# Designing a minibinder for a YbhB/YbcL family Raf kinase inhibitor-like protein

Target sequence: MKLESSDFKHGEAIPSVFTCQGEDRSPSLKISDVPAEAKSLVLILDDPDAPNGRWVHWLVWNIPPETGGIDGNHVPKEAVQGKNSWGRTSYGGPCPPSGTHRYFFKLYALDEMLSLSSADVKALEKEMEPYIIDQSELMGTYSKK

Starting binder sequence: MEDAAELFERFDNYLKAGDEEGALEIIEELLKEDAFMFMYAIKEVKRNKEVSEELKRQAEELVEELDNQ

Predicted structure:
């Protein structure tokens, strides 16, 4: 399974338009090579470099496995968005006050649908764990301009 | 300090009520205590079409203060 972006390559800087210093919209994500057994996908965006530990920027589950692209304007109706670390059920972009932070877009293929109607990252990860059949990630960096 | 979700719920309530003094007090506290959450509060002010230009100007001045630390 592959997760890519047309807006940045793995290990490259995320353009400021996708951050708190720009429009704070999600970048374009492309999904390919999803396992035939997959019944749903999960997307988690996090920052492990935040001063108080992992900071969750975006949670989406029950993404249809045939979904080829995701961004804030193209989240499928069937999918559920969870609570990020600010308590929002939406994308929150890179927003480091100093230093260069790494941002991991993590994609999981599940062999089951999830029945959660709302969740934070802890509840989502606990619920999905038995059903993970594949995963991939895309990493970008950002420093405040 | 409150957790992030509780803090941003209070901040949102100040902005929705038009209480820009209350919103600014939260932003000024964050500048001193949590630069990570400060940056998000500033983004929320800058993107809000219903807040005054005065609050947006005050927010920009506080970002400059952070950058000079």
């Amino acid at each position: 399974m592959k997760l890519e972006s047309s807006d940045f390559k793995h290990g490259e800087a995320i353009p400021s338009v996708f951050t708190c210093q720009g429009e704070d919209r999600s970048p374009s994500l492309k999904i390919s090579d999803v396992p035939a057994e997959a019944k749903s996908l999960v997307l988690i965006l996090d920052d492990p470099d935040a001063p108080n530990g992992r900071w969750v920027h975006w949670l989406v589950w029950n993404i249809p496995p045939e979904t080829g692209g995701i961004d804030g304007n193209h989240v499928p109706k069937e999918a559920v968005q969870g609570k990020n670390s600010w308590g929002r059920t939406s994308y929150g972009g890179p927003c480091p006050p100093s230093g260069t932070h790494r941002y991991f877009f993590k994609l999981y293929a599940l062999d089951e649908m999830l029945s959660l109607s709302s969740a934070d990252v802890k509840a989502l990860e606990k619920e999905m764990e038995p059903y993970i059949i594949d995963q991939s990630e895309l990493m970008g960096t950002y420093s405040k301009k | 300090m409150e957790d992030a979700a509780e803090l941003f719920e209070r901040f949102d309530n100040y902005l929705k009520a038009g209480d820009e003094e209350g919103a600014l007090e939260i932003i000024e506290e964050l500048l001193k205590e949590d630069a990570f959450m400060f940056m998000y509060a500033i983004k929320e002010v800058k993107r809000n079409k219903e807040v005054s230009e005065e609050l947006k100007r005050q927010a920009e001045e506080l970002v400059e203060e952070l950058d000079n630390q």

All complexes here are computer models, and every binding outcome is predicted from them rather than measured.

## Helix 3 and its neighbors

Q: The starting design is the first template. Its Phe36 lies against target Ala50, Pro51, Trp55 and Pro97, and its Met39 against target Cys95, Pro97 and Lys144. What does F36I/M39Y do?

A: It is predicted to impair binding severely, leaving no reliable pose. Branched isoleucine may fit this nonpolar patch poorly, or tyrosine may crowd it.

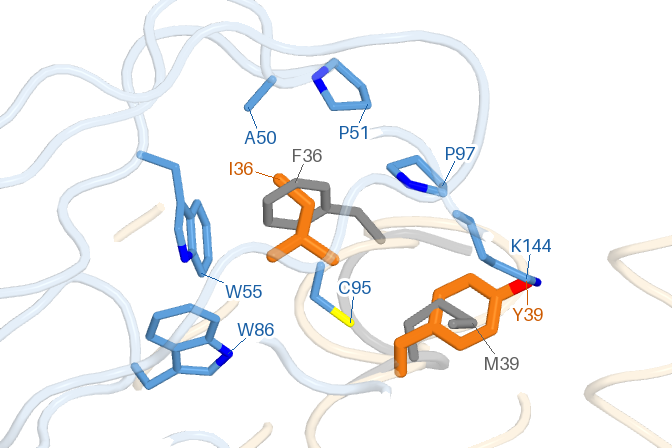
F36I/M39Y near target Trp55, Cys95 and Pro97, with old side chains gray, new ones orange and target residues blue. Throughout, dashed lines are the polar contacts of just the one model drawn; a bond that most other predictions lack is treated as absent in the text.

Q: Binder Asp34 grazes target Asn52, Ala35 touches target Pro97, and Asp67 forms a salt bridge with target Lys144. How does D34M/A35V/D67E fare?

A: Predicted binding is greatly impaired, and placement becomes uncertain. Glutamate preserves the charge, so added bulk or the loss of Asp34 may matter.

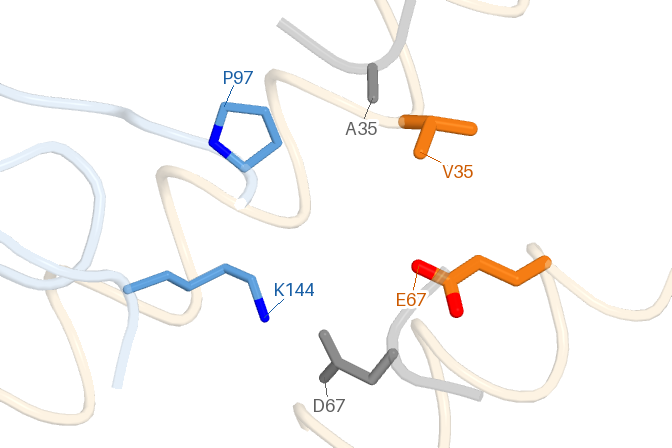
A35V/D67E overlaid on the template's pose, beside target Pro97 and Lys144.

Q: Binder Phe8 rests on target Trp86, and Phe36 on the nonpolar patch. What follows from F8E/F36W?

A: This candidate is predicted to impair binding sharply. No dependable complex emerges; charge may be unwelcome at position 8, or tryptophan too large at 36.

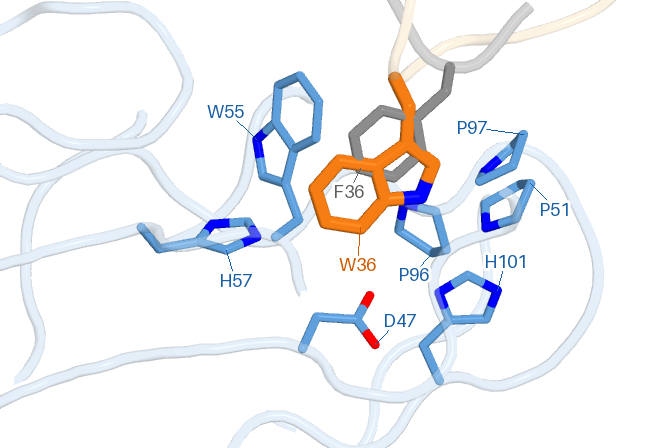
F36W among target Pro51, Trp55, His57 and Pro97.

Q: Binder Asp34 skims target Asn52, while Lys43 touches target Cys20 and pairs with target Asp24. What about D34A/K43L?

A: A large impairment of binding is predicted, with no clear pose. Leucine cannot keep the salt bridge, a plausible cause.

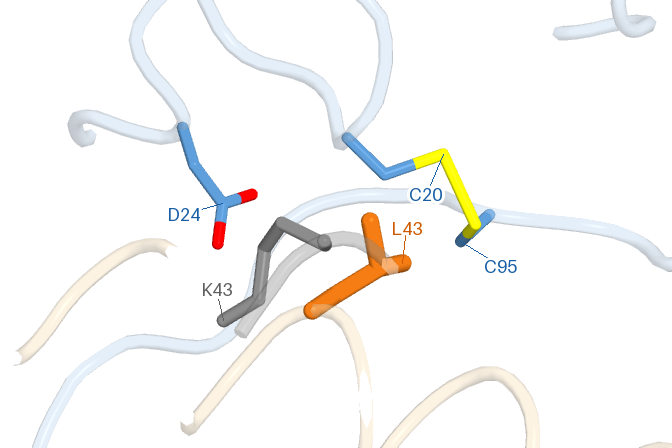
K43L beside target Cys20, Asp24 and Cys95.

Q: Binder Phe36 occupies the nonpolar patch, while Leu66 on helix 4 has no lasting target contact. What does F36M/L66Y do?

A: It is predicted to improve binding greatly and becomes the template. Met36 keeps the patch contacts and adds a backbone hydrogen bond to target Trp86, while Tyr66 reaches target Pro97. Binder Ala5 meets target Gly87, though Met39 leaves target Lys144 and Glu44 loses its bridge to target Arg88. Flexible methionine may settle better, and aromatic rings pack well against proline; either could explain the gain.

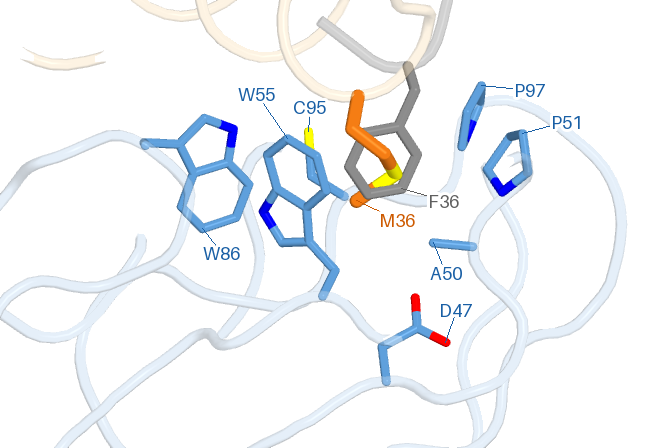
F36M amid target Ala50, Pro51, Trp55, Trp86 and Pro97.

## Around target Trp86, Pro97 and the Cys20 loop

Q: Binder Tyr40 touches target Trp86 and hydrogen-bonds to target Arg88; Lys43 still pairs with target Asp24. How does Y40L/K43R compare?

A: The pair is predicted to impair binding heavily. Leu40 contacts target Trp55, Trp86 and Cys95, and Arg43 hydrogen-bonds to the target backbone at Cys20 and Gly22. These contacts apparently cannot offset losing the old polar links, including binder Met36's backbone bond.

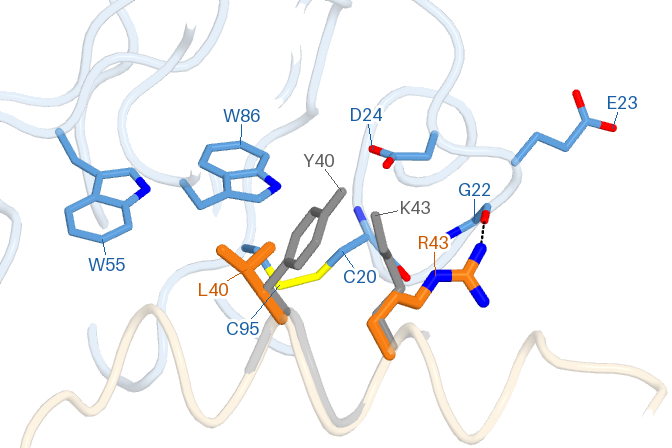
Y40L/K43R with target Cys20, Gly22, Asp24, Trp55 and Trp86.

Q: Binder Ala5 touches target Gly87. Arg47 lies against target Glu23 and hydrogen-bonds to target Gly22's backbone. What comes of A5L/R47Y?

A: It is predicted to impair binding. Leu5 meets target Trp86 as binder Ala4 loses it, and Tyr47 shifts the backbone bond to target Gln21. Binder Glu44 regains its salt bridge, so the contacts offer no clear explanation.

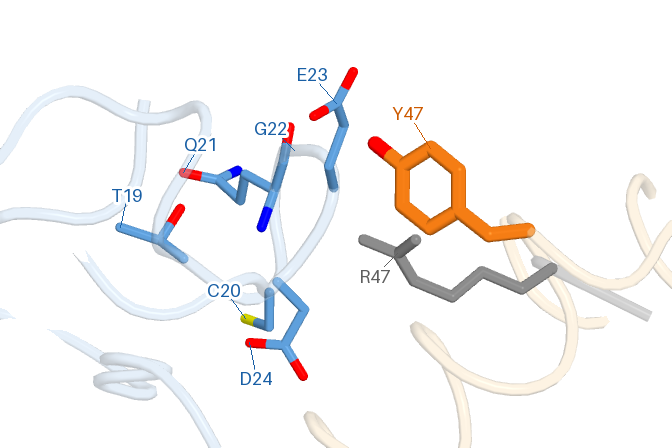
R47Y along target Thr19 through Asp24.

Q: Binder Ala4 touches target Trp86, while Met36 and Tyr66 share target Pro97. What does A4Q/M36I/Y66V do?

A: Binding is predicted to be badly impaired, and the pose is unresolved. Both Ile36 candidates lose, hinting that branching fits poorly, though neither isolates it.

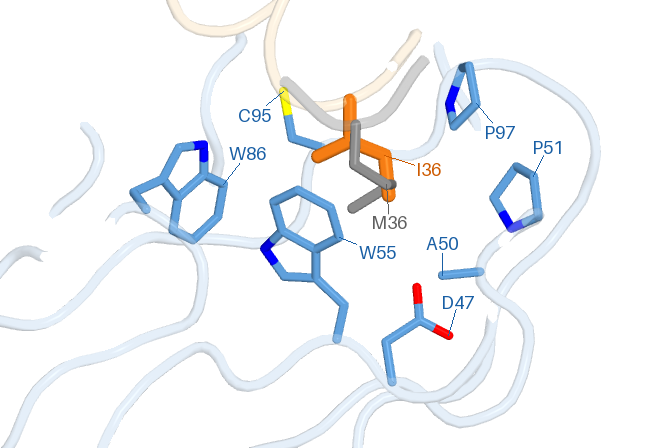
M36I among target Ala50, Pro51, Trp55 and Pro97.

Q: Binder Ala35 sits against target Pro97, and Tyr40 contacts target Trp86 and Arg88. What about A35S/Y40R?

A: These replacements are predicted to impair binding greatly, with no trustworthy placement. Target Arg88 may repel the new arginine, and polar serine may suit proline less well.

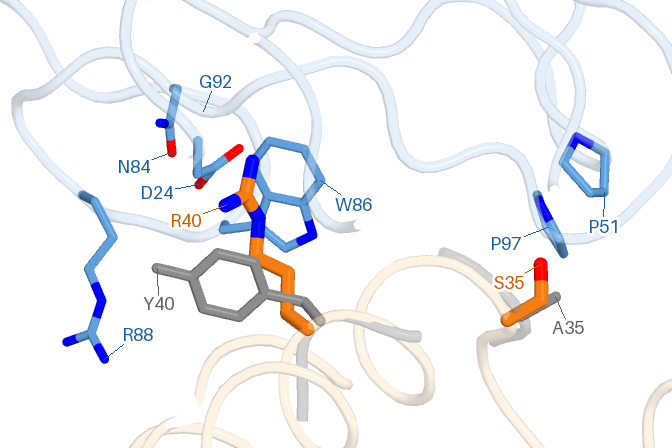
A35S/Y40R overlaid on the template's pose, near target Trp86, Arg88 and Pro97.

Q: Binder Met36 covers the nonpolar patch, Arg47 bonds to target Gly22, and Asp67 pairs with target Lys144. How does M36Q/R47Y/D67E fare?

A: Severely impaired binding is predicted, without a settled pose. Glutamine resembles methionine in size, but burying its amide may be costly.

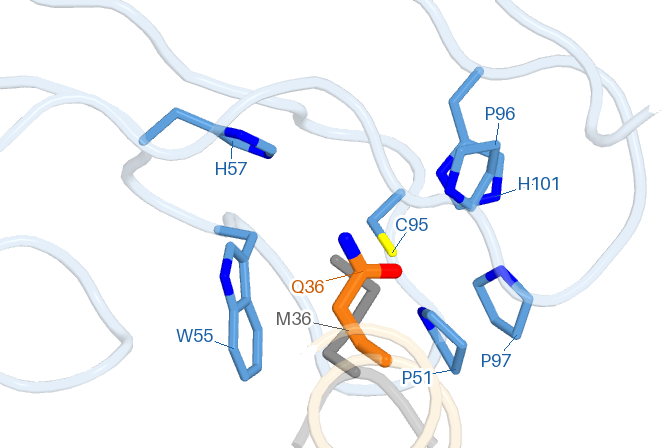
M36Q near target Pro51, Trp55, His57 and Pro97.

Q: Binder Ile27 lacks a stable target contact, Met37 touches target Trp55, and Arg47 bonds to target Gly22. What follows from I27L/M37E/R47Y?

A: The set is predicted to impair binding strongly. The binder moves: Glu37 pairs with target Lys144, Ala35 leaves target Pro97, and neither Leu27 nor Tyr47 holds a contact. A charge at a formerly nonpolar contact may drive the shift.

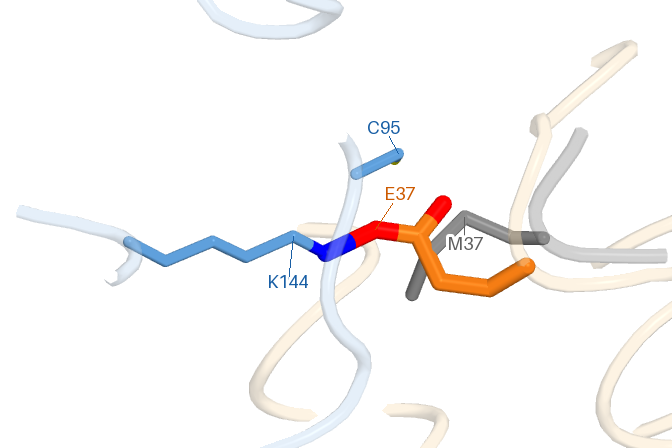
M37E near target Cys95 and Lys144, with the old binder overlaid on the new pose.

Q: Binder Arg47, Tyr66 and Asp67 engage target Gly22, Pro97 and Lys144, respectively. What does R47E/Y66K/D67L do?

A: Predicted binding is drastically impaired, and no convincing complex forms. Charge may explain it: Glu47 would approach target Glu23, and Leu67 cannot form a salt bridge.

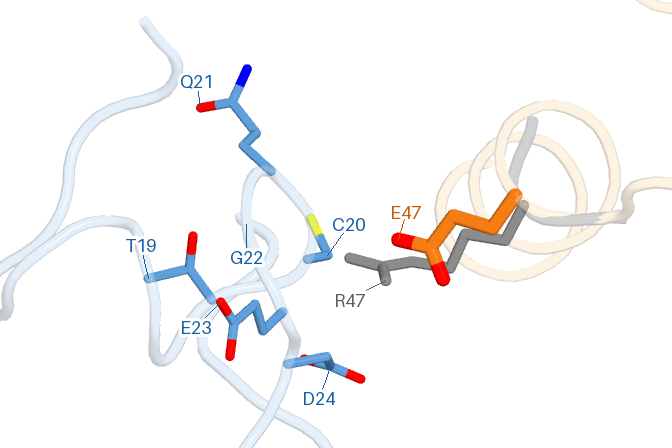
R47E overlaid on the template's pose, along target Thr19 through Asp24.

Q: Binder Ala5 meets target Gly87, Asp34 now brushes target Trp55, and Tyr66 covers target Pro97. What about A5Y/D34V/Y66E?

A: This is predicted to impair binding steeply, leaving placement unclear. Losing the ring against proline may contribute, as may crowding at position 5.

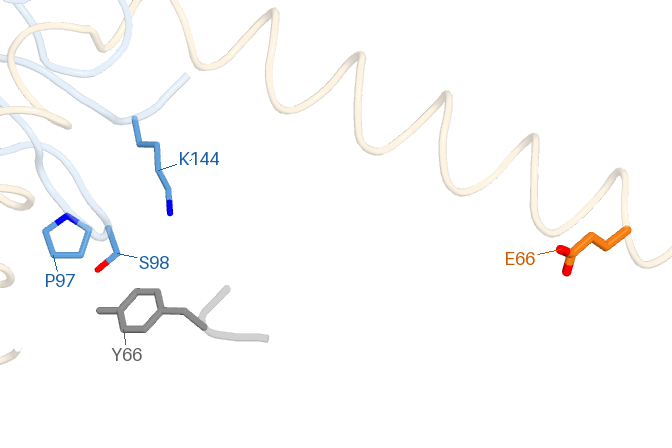
Y66E overlaid on the template's pose, beside target Pro97, Ser98 and Lys144.

Q: Binder Tyr40 contacts target Trp86 and Arg88, and Arg47 contacts target Gly22 and Glu23. How does Y40G/R47H compare?

A: It is predicted to improve binding and becomes the template. Gly40 only grazes target Trp86, but binder Met36 and Met37 now pack against that ring, and Met39 against target Cys95. His47 keeps the backbone bond to target Gly22. Removing tyrosine may let helix 3 sit closer, though histidine's share is unknown.

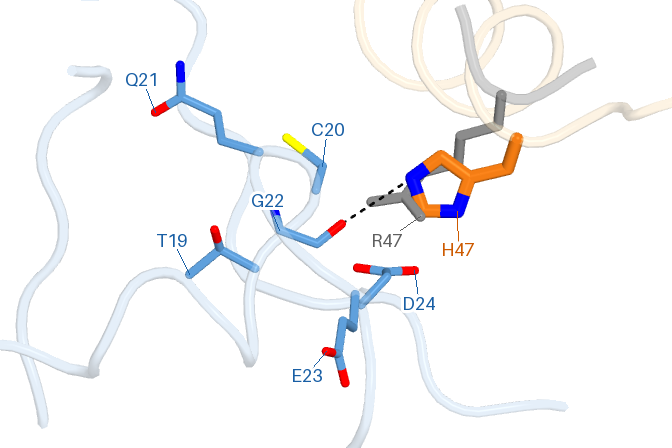
R47H along target Thr19 through Asp24.

## Target Arg88 and the interface rim

Q: Binder Met37 touches target Trp55 and Trp86, while Lys43 and Glu44 pair with target Asp24 and Arg88, respectively. What does M37F/K43R/E44D do?

A: Improved binding is predicted, making this the template. Phe37 contacts both tryptophans, and Asp44 keeps its bridge. Arg43 loses its bridge and nears the like-charged target Arg88, but touches target Cys20, Asp24 and Trp86. Aromatic packing may outweigh the electrostatic cost. K43R also appeared in a losing candidate, so its own effect is uncertain.

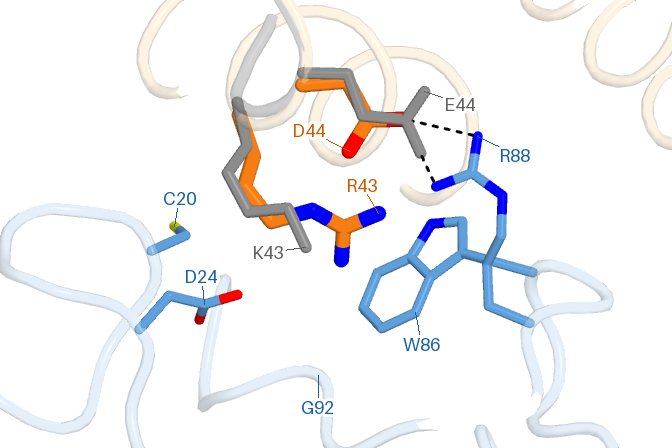
K43R/E44D near target Cys20, Asp24, Trp86 and Arg88.

Q: Binder Ile42 and Asn48 make no persistent target contacts. What comes of I42V/N48S?

A: It is predicted to leave binding essentially unchanged, and the template stays. Neither new residue engages the target, which probably explains the tolerance.

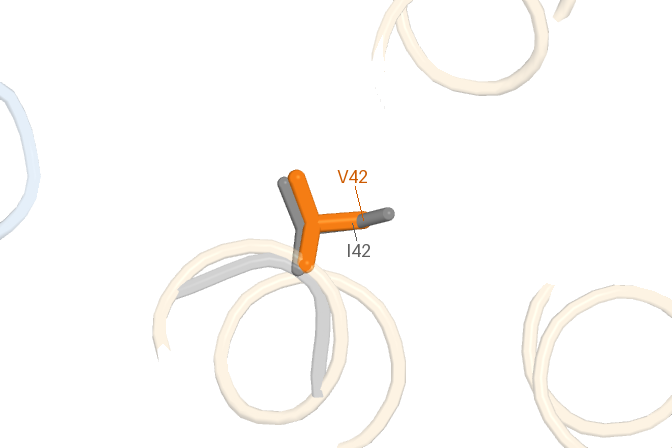
I42V, with no target residue near enough to draw.

Q: Binder Asp12 pairs with target Arg88, while Val51, in a loop, has no regular target contact. How does D12S/V51A fare?

A: The candidate is predicted to impair binding severely and lacks a reliable pose. Asp12 may help offset the neighboring charges of target Arg88 and binder Arg43, although V51A could also disturb the fold.

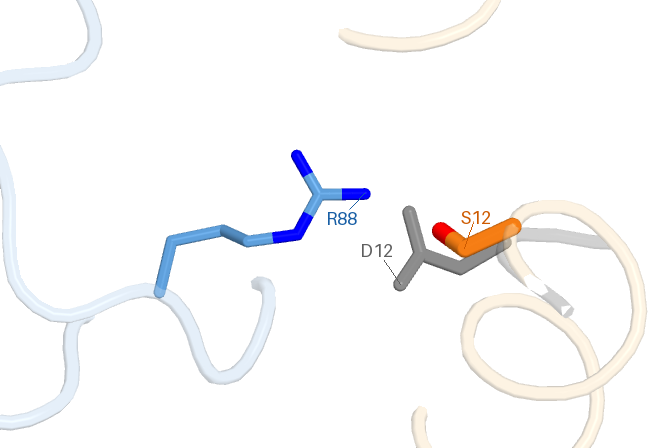
D12S overlaid on the template's pose, beside target Arg88.

## The whole interface

The best design carries F36M/M37F/Y40G/K43R/E44D/R47H/L66Y. Its interface is modeled with confidence, and it is predicted to bind far better than the start.

Final sequence: MEDAAELFERFDNYLKAGDEEGALEIIEELLKEDAMFFMGAIRDVKHNKEVSEELKRQAEELVEEYDNQ

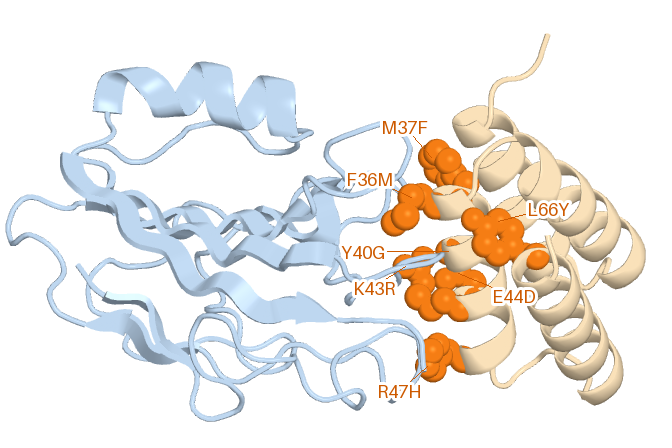
The final complex, with the target pale blue, the binder pale orange and changed side chains as orange spheres.

The predictions favor a nonpolar face on binder helix 3: flexible Met36 on the patch formed by target Ala50, Pro51, Trp55 and Pro97, aromatic Phe37 against target Trp55 and Trp86, and tiny Gly40 leaving room. Binder Ala35, Met39 and Tyr66 surround target Pro97, and binder Phe8 covers target Trp86.

At the rim, they favor acids at binder positions 12 and 44 facing target Arg88 and at 67 facing target Lys144, a long basic side chain at 43, and a hydrogen-bonding one at 47 for target Gly22's backbone.

They disfavor branched, polar or oversized residues at binder position 36, charges at 8, 37, 40 or 66, and replacing Asp12, Asp34 or Asp67. Because every candidate combines replacements, these preferences for individual positions remain inferences.